# Side-chain variation in a minibinder against an actinomycete NUDIX hydrolase

The surface covered by the binder comprised an exposed β-strand and neighbouring loops of a NUDIX hydrolase from Actinomycetes. The 89-residue minibinder paired its second strand with that edge and laid its first helix alongside.

Target sequence: MVWREYSQQHREAVAAGAPEAKLANSLVVGGSAIVVDDQGRFLLERRRDNGKWGIPGGGMQIGEWFEDCVVREIHEETGLDVRVDRIVGVYSNPSHVMVYADGERRQEFTICCACTIVGGELRASEESLDVAFVAFEDLDALDFHESGRQRITDYLAGGPPVLR

Starting binder sequence: DKSFYLIFENSKGEKIEFDVIFEPDYENMTDDEVEKFAQILADQSQWIAENYGHDLQDIIEQVKGYIEKYKDDPLISLLLNFLLSLLQQ

Computed backbone of the complex, before any changes:
Amino acid sequence: MVWREYSQQHREAVAAGAPEAKLANSLVVGGSAIVVDDQGRFLLERRRDNGKWGIPGGGMQIGEWFEDCVVREIHEETGLDVRVDRIVGVYSNPSHVMVYADGERRQEFTICCACTIVGGELRASEESLDVAFVAFEDLDALDFHESGRQRITDYLAGGPPVLR
Amino acid sequence: DKSFYLIFENSKGEKIEFDVIFEPDYENMTDDEVEKFAQILADQSQWIAENYGHDLQDIIEQVKGYIEKYKDDPLISLLLNFLLSLLQQ
């Protein structure tokens, strides 16, 4: 994949005799949003393809600013318009790899932001079964991805942005 | 989207997770593309076992479980059976 070919870190590792094959050969910049209502509940979407709940977000497109990616993805997935307030954290796990048929082995790289609702109307997208505001204590009753729990926990802790 | 994941765990409890992703149009994949995908997964599984000390037999057992889960999907079944064959060589 193009990212690995241009990575100076990869080229330096190869020059130093590191193993040629790595778990991943691709990085995709993603953005996700923590959106909280006036009751302290979290905006989640339920994916149509696997039925799991998660924090809304998606991949950055060529030519857009990162803030615009977050705003666009939230609107597309939930109907809401948001303002990006701050970064909650940067999340990457090099041991979790998405593998595609074309040979792409993608490591997720996601920046999670805290956002404020500034408009729009909540609605499910064609790609989701449901969108809802869910209280933190109710997450255990959902089929909810553990990475989303970590991001919500980091948001609730406050303080400077985390690196995970 | 259909997906399954392979979890590699060594004796120290260290884990590597492959989330295997089928694009929405995966039903248009040819048998050759499915075979190539299975080869990618087998090569990476064998490489992980060799370089990170993970147990390839554990991956074989996971694949057998997915063969039962996806027995009614012709393309995913073909991929999983190719993968199993490659891992048992």

Binder residues Glu17, Asp19 and Ile21 made backbone hydrogen bonds along target Ser95, Val97 and Val99, while nonpolar side chains covered target Leu23 and Val99. Each candidate was made from the best design so far, termed the template, and replaced it only if it ranked higher. However plausible, all structures and binding effects described here were computed, not measured.

## 1. Ile16 to Pro

With Ile16 changed to Pro, predicted affinity fell sharply. The isoleucine, in the second strand, had rested on target Leu23, and the candidate could not be placed reliably. Proline lacks an amide hydrogen and probably distorted the pairing strand.

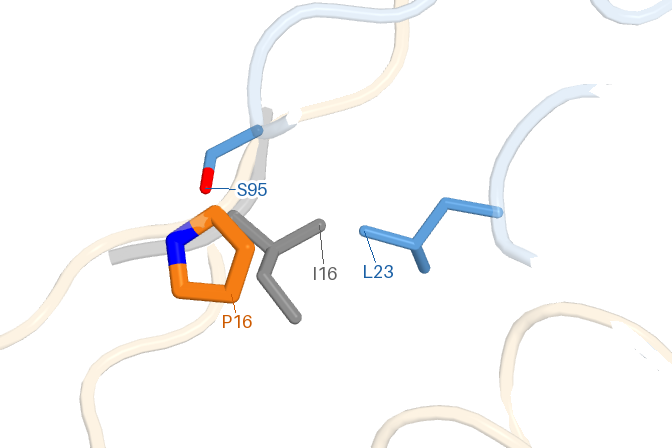
Ile16 to Pro, overlaid on the template pose, with the old side chain gray, the new one orange, and target Leu23 and Ser95 blue. Each close-up shows one of several predicted models, with close polar atoms joined by dashes; the text follows the consensus of the predictions, so the two can differ.

## 2. Lys15 to Gln

Carrying Lys15 to Gln, the modelled complex appeared about as stable as the template. Either side chain at this second-strand position only grazed target Ser95. Elsewhere, binder Glu17 gained a hydrogen bond to target His96, and binder Ile21 lost contact with target Met98.

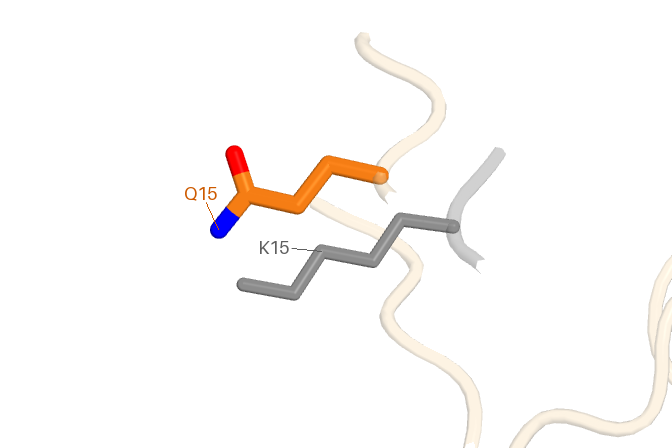
Lys15 to Gln, with no target residue near enough to be drawn.

## 3. Phe37 to Leu

When Phe37 was mutated to Leu, predicted binding went down. The ring had reached from the first helix to target Val99, Tyr100 and Ala101. No dependable pose emerged for the smaller leucine, which may have covered this patch incompletely.

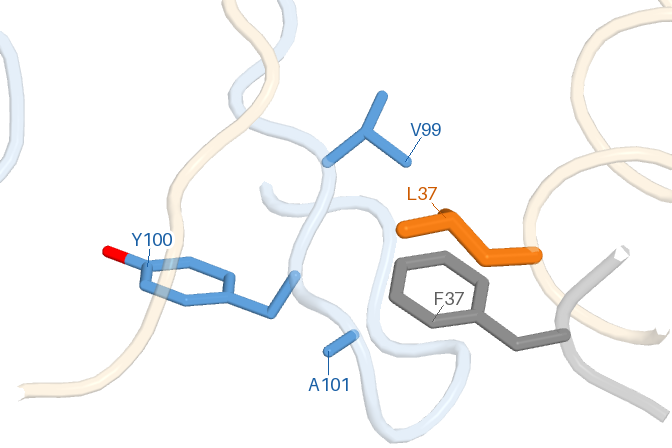
Phe37 to Leu beside target Val99, Tyr100 and Ala101.

## 4. Phe37 to Lys

The prediction for Phe37 to Lys was much weaker binding. The binder's placement became uncertain, plausibly because a flexible, charged chain could not replace an aromatic face against target Val99, Tyr100 and Ala101.

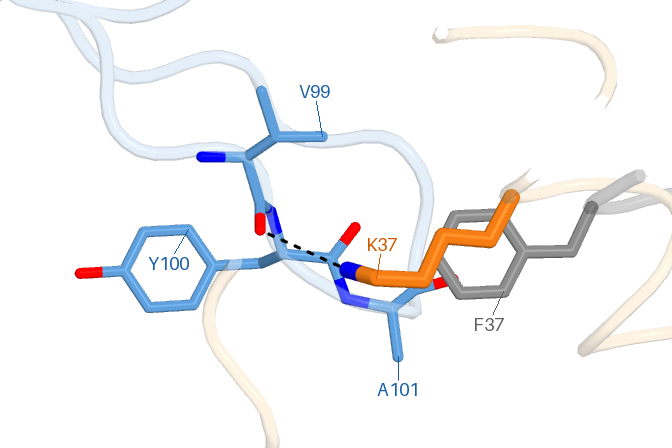
Phe37 to Lys beside target Val99, Tyr100 and Ala101.

## 5. Leu41 to Asp

Against the template, Leu41 to Asp was predicted to give a far poorer binder. The leucine, one helical turn beyond Phe37, had contacted target Val99. The candidate lacked a well-defined pose, consistent with the cost of burying a carboxylate.

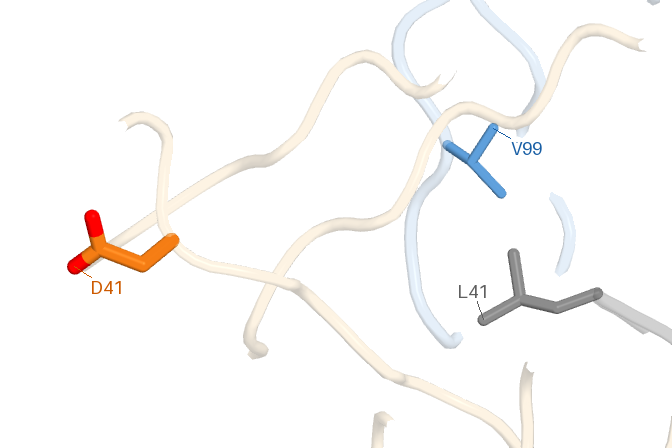
Leu41 to Asp, overlaid on the template pose, near target Val99.

## 6. Leu41 to Gln

With Leu41 changed to Gln, expected affinity dropped steeply, and docking was again unresolved. Since a neutral amide also failed, the contact with target Val99 seemed to require a nonpolar partner.

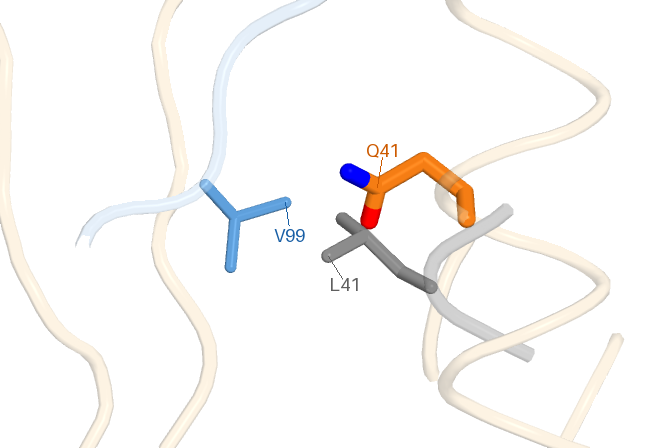
Leu41 to Gln, overlaid on the template pose, near target Val99.

## 7. Phe37 to Tyr and Ile40 to Lys

Carrying Phe37 to Tyr and Ile40 to Lys, the computed complex appeared far less stable and had no reliable geometry. One mutation added a hydroxyl to the ring covering target Val99 to Ala101; the other put a charge where the helix skimmed target Ala101 and Gly103. Their effects could not be separated.

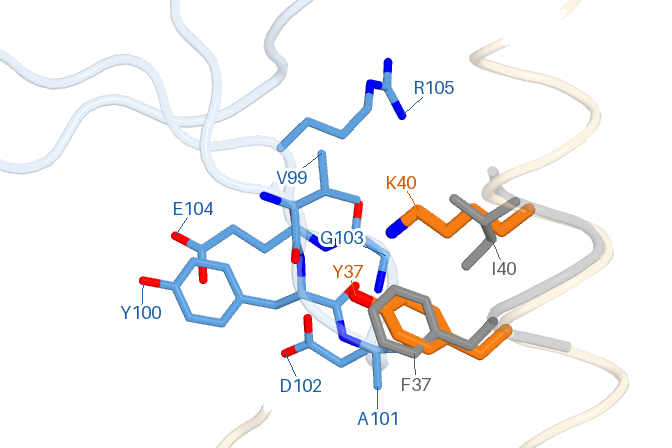
Phe37 to Tyr and Ile40 to Lys, overlaid on the template pose, with target Val99 through Arg105.

## 8. Glu23 to Met

When Glu23 was mutated to Met, predicted binding declined greatly. This loop glutamate had lain against target Tyr100. The candidate yielded no trustworthy pose, and the contacts did not explain so large a loss.

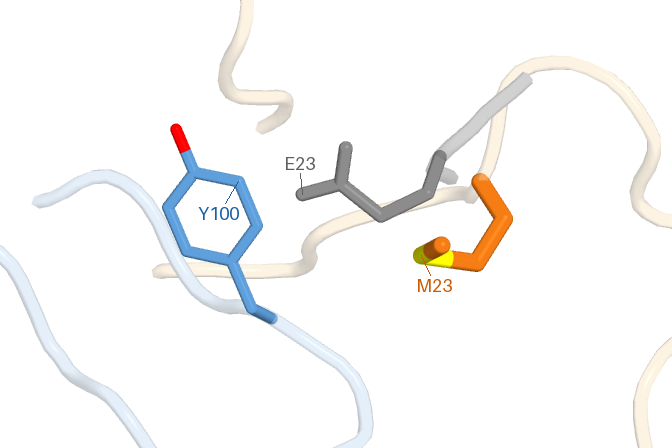
Glu23 to Met, overlaid on the template pose, near target Tyr100.

## 9. Asp1 to His and Gln44 to Val

The prediction for Asp1 to His with Gln44 to Val was far weaker binding, without a settled pose. The terminal aspartate had scarcely reached target Arg47 and Asp49, whereas the helical glutamine had leaned on target Arg105. Valine is shorter and suits helices poorly, but neither mutation was tested alone.

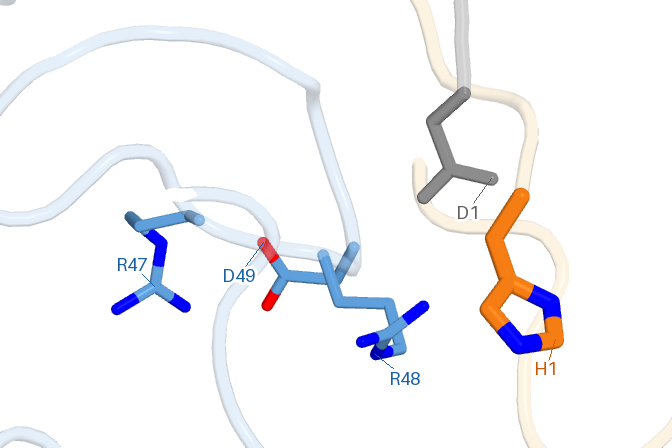
Asp1 to His near target Arg47, Arg48 and Asp49.

## 10. Phe18 to Leu and Trp47 to Asn

Against the template, Phe18 to Leu with Trp47 to Asn was predicted to give a far better binder. In the second strand, phenylalanine had touched target Leu23, Val97 and Val99; leucine retained only Val99. In the helix, tryptophan had brushed the target segment around Ala21, whereas asparagine nestled against Ala21 and hydrogen-bonded to its backbone.

Target Leu23 also gained a backbone hydrogen bond with binder Gln44 and a contact with binder Tyr52. Removing bulk may have let the helix seat more closely, although neither mutation could be credited individually. This candidate became the template.

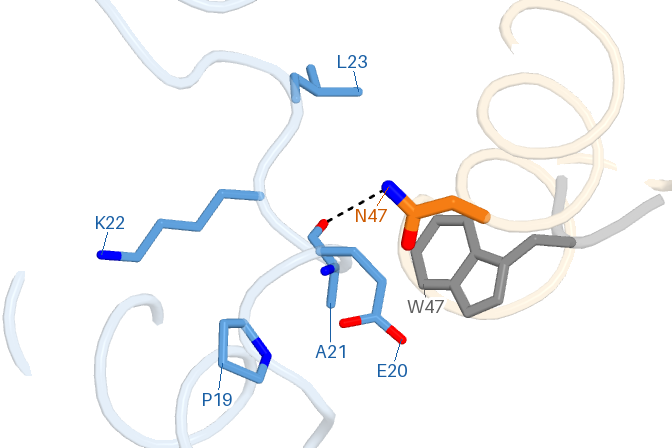
Trp47 to Asn beside target Pro19 through Leu23.

## 11. Lys2 to Val

With Lys2 changed to Val, predicted affinity decreased severely, and the binder's position was left in doubt. This loop lysine had made only marginal contact with target Asp49. Lost charge attraction may have contributed, but the contact hardly accounted for the outcome.

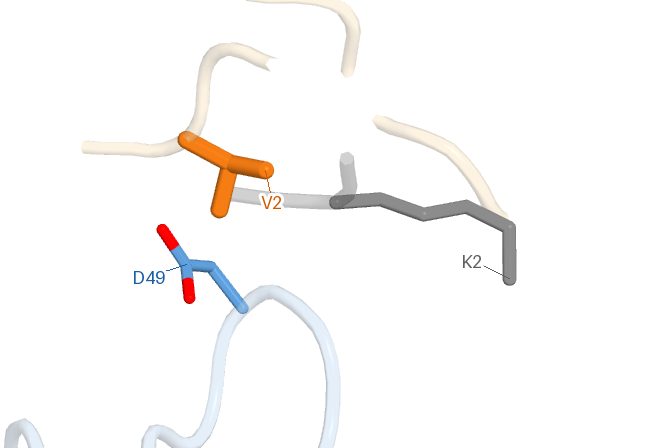
Lys2 to Val, overlaid on the template pose, near target Asp49.

## 12. Ile48 to Phe

Carrying Ile48 to Phe, the modelled complex appeared roughly as stable as the template. This helix position exchanged target Leu23 for Ser95 and Val97. Binder Ile16, Gln44 and Tyr52 also lost interactions with target Leu23, perhaps offset by new contacts with target Lys22, Asn50 and His96. Isoleucine was retained.

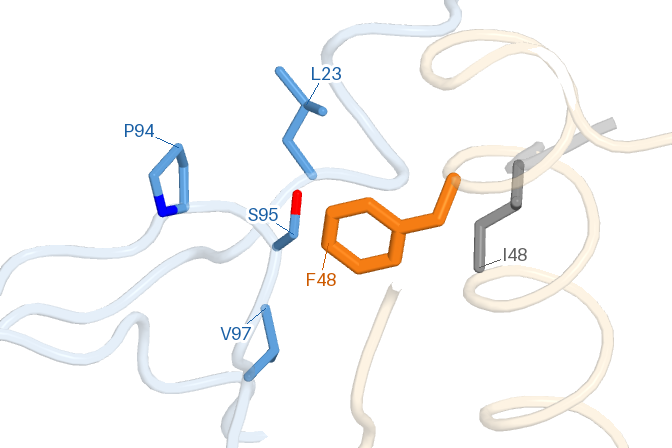
Ile48 to Phe among target Leu23, Pro94, Ser95 and Val97.

## 13. Ile21 to Val and Phe37 to Gly

When Ile21 was mutated to Val and Phe37 to Gly, computed binding fell heavily, leaving no credible pose. The strand side chain against target Met98 and Tyr100 was shortened, and the helix lost its ring over target Val99 to Ala101. Earlier candidates implicated the ring without excluding an effect of valine.

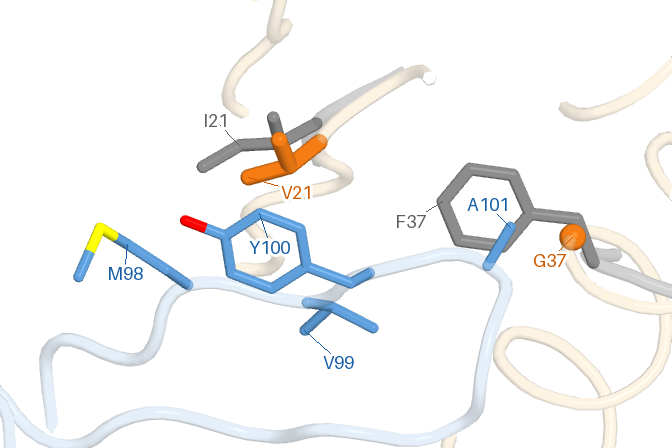
Ile21 to Val and Phe37 to Gly, overlaid on the template pose, with target Met98 through Ala101.

## 14. Glu23 to Pro

The prediction for Glu23 to Pro was stronger binding. Glutamate by then only grazed target Tyr100, and proline touched target Ala101 just as lightly, so contacts offered little explanation. Because methionine had fared badly here in an earlier template, loop stiffening seemed likelier than charge removal. Proline was carried forward.

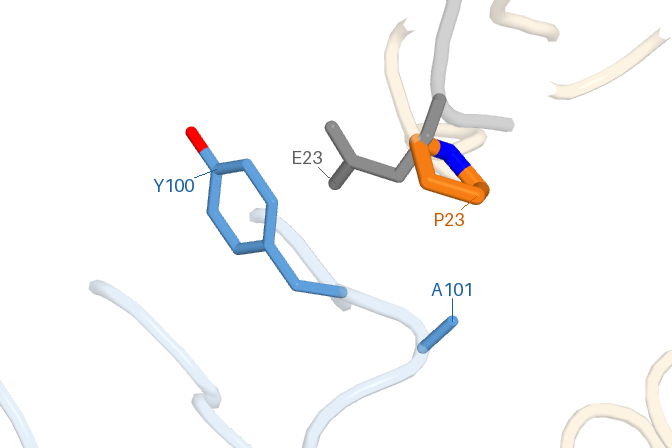
Glu23 to Pro near target Tyr100 and Ala101.

## 15. Tyr5 to Glu

Against the template, Tyr5 to Glu was predicted to give a better binder. The first-strand tyrosine had rested on target Lys52 and His145. Glutamate stayed against Lys52, formed a salt bridge with it and hydrogen-bonded to His145, suggesting that this polar patch preferred a complementary charge.

Binder Ser3 and Asp19 also gained hydrogen bonds with target Asp49 and His96, respectively, while binder Ile21 lost contact with target Met98. This candidate became the template.

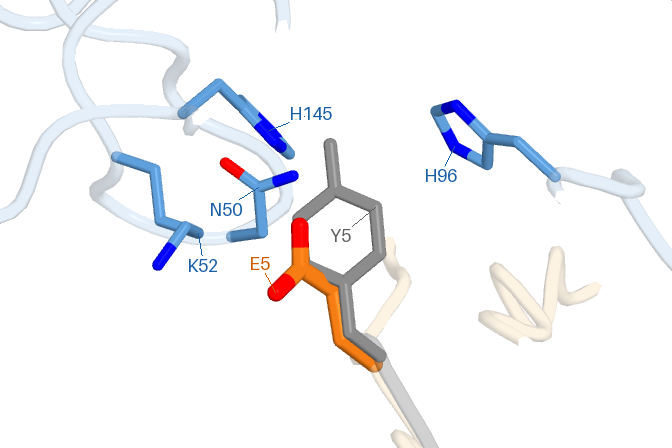
Tyr5 to Glu among target Asn50, Lys52, His96 and His145.

## 16. Phe37 to Arg

With Phe37 changed to Arg, expected affinity fell sharply. Arginine kept contact with target Ala101 but lost Val99 and Tyr100, again pointing to the value of the ring. A new hydrogen bond from binder Tyr52 to the backbone of target Leu23 did not compensate.

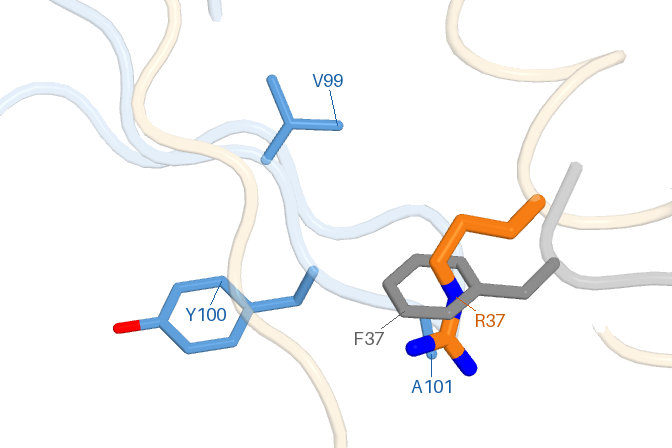
Phe37 to Arg beside target Val99, Tyr100 and Ala101.

## 17. Tyr52 to Phe

Carrying Tyr52 to Phe, the computed complex appeared about as stable as the template. This loop position and binder Asn47 both lost hydrogen bonds to the backbone of target Ala21. The ring now lay against target Ala21 and Lys22 as well as Leu23, possibly balancing the loss. Tyrosine was retained.

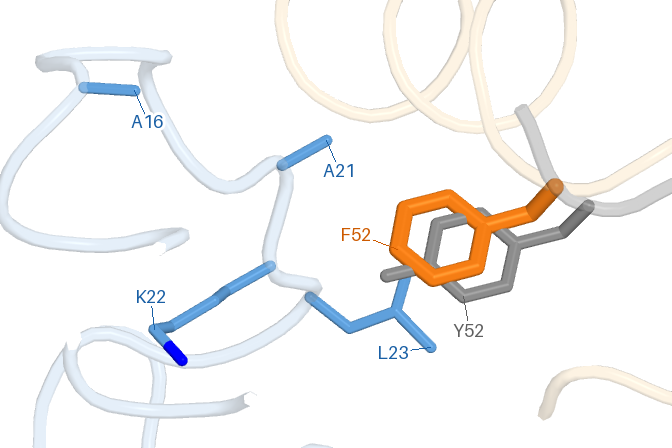
Tyr52 to Phe near target Ala16, Ala21, Lys22 and Leu23.

## 18. Lys2 to His and Val20 to Arg

When Lys2 was mutated to His and Val20 to Arg, predicted binding dropped greatly, and no convincing arrangement remained. The original residues had only skimmed target Asp49 and Val99, respectively. Losing the lysine, crowding the pairing strand with a large cation, or both could have been responsible.

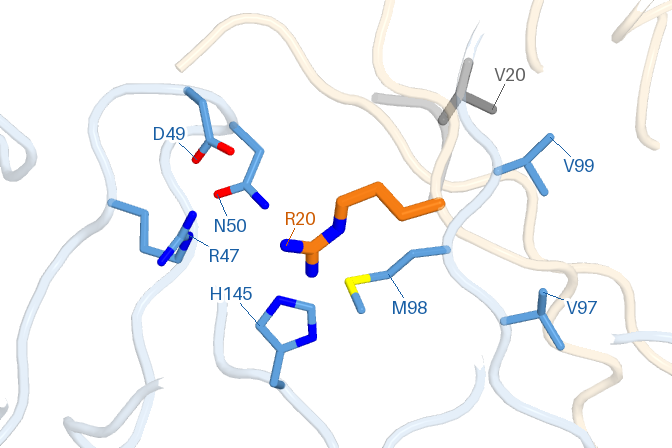
Val20 to Arg, overlaid on the template pose, with target residues including Asp49, Val97, Met98 and Val99.

## The resulting design and the target's preferences

The best design overall was candidate 15, which combined Tyr5 to Glu, Phe18 to Leu, Glu23 to Pro and Trp47 to Asn. It ranked far above the start, and its interface was predicted with confidence.

Final binder sequence: DKSFELIFENSKGEKIELDVIFPPDYENMTDDEVEKFAQILADQSQNIAENYGHDLQDIIEQVKGYIEKYKDDPLISLLLNFLLSLLQQ

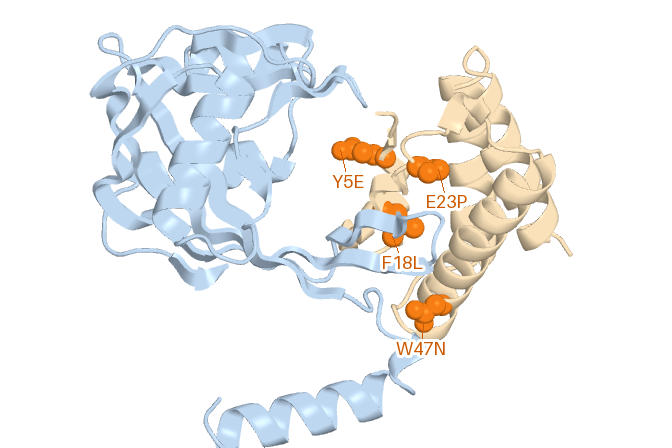
The final complex, with the target pale blue, the binder pale orange and side chains differing from the start as orange spheres.

The predictions favored a binder whose Glu17, Asp19 and Ile21 paired with the target strand, with Phe37 and nonpolar Leu41 covering target Val99. They also favored an acid at binder position 5 facing target Lys52, proline at binder position 23, and the smaller pair of Leu18 and Asn47. Binder Ile16, Gln44, Ile48 and Tyr52 surrounded target Leu23, with phenylalanine tolerated at binder position 48 or 52. They disfavored proline at binder position 16, polar residues at 41, methionine at 23, and every candidate that replaced Lys2 or Phe37.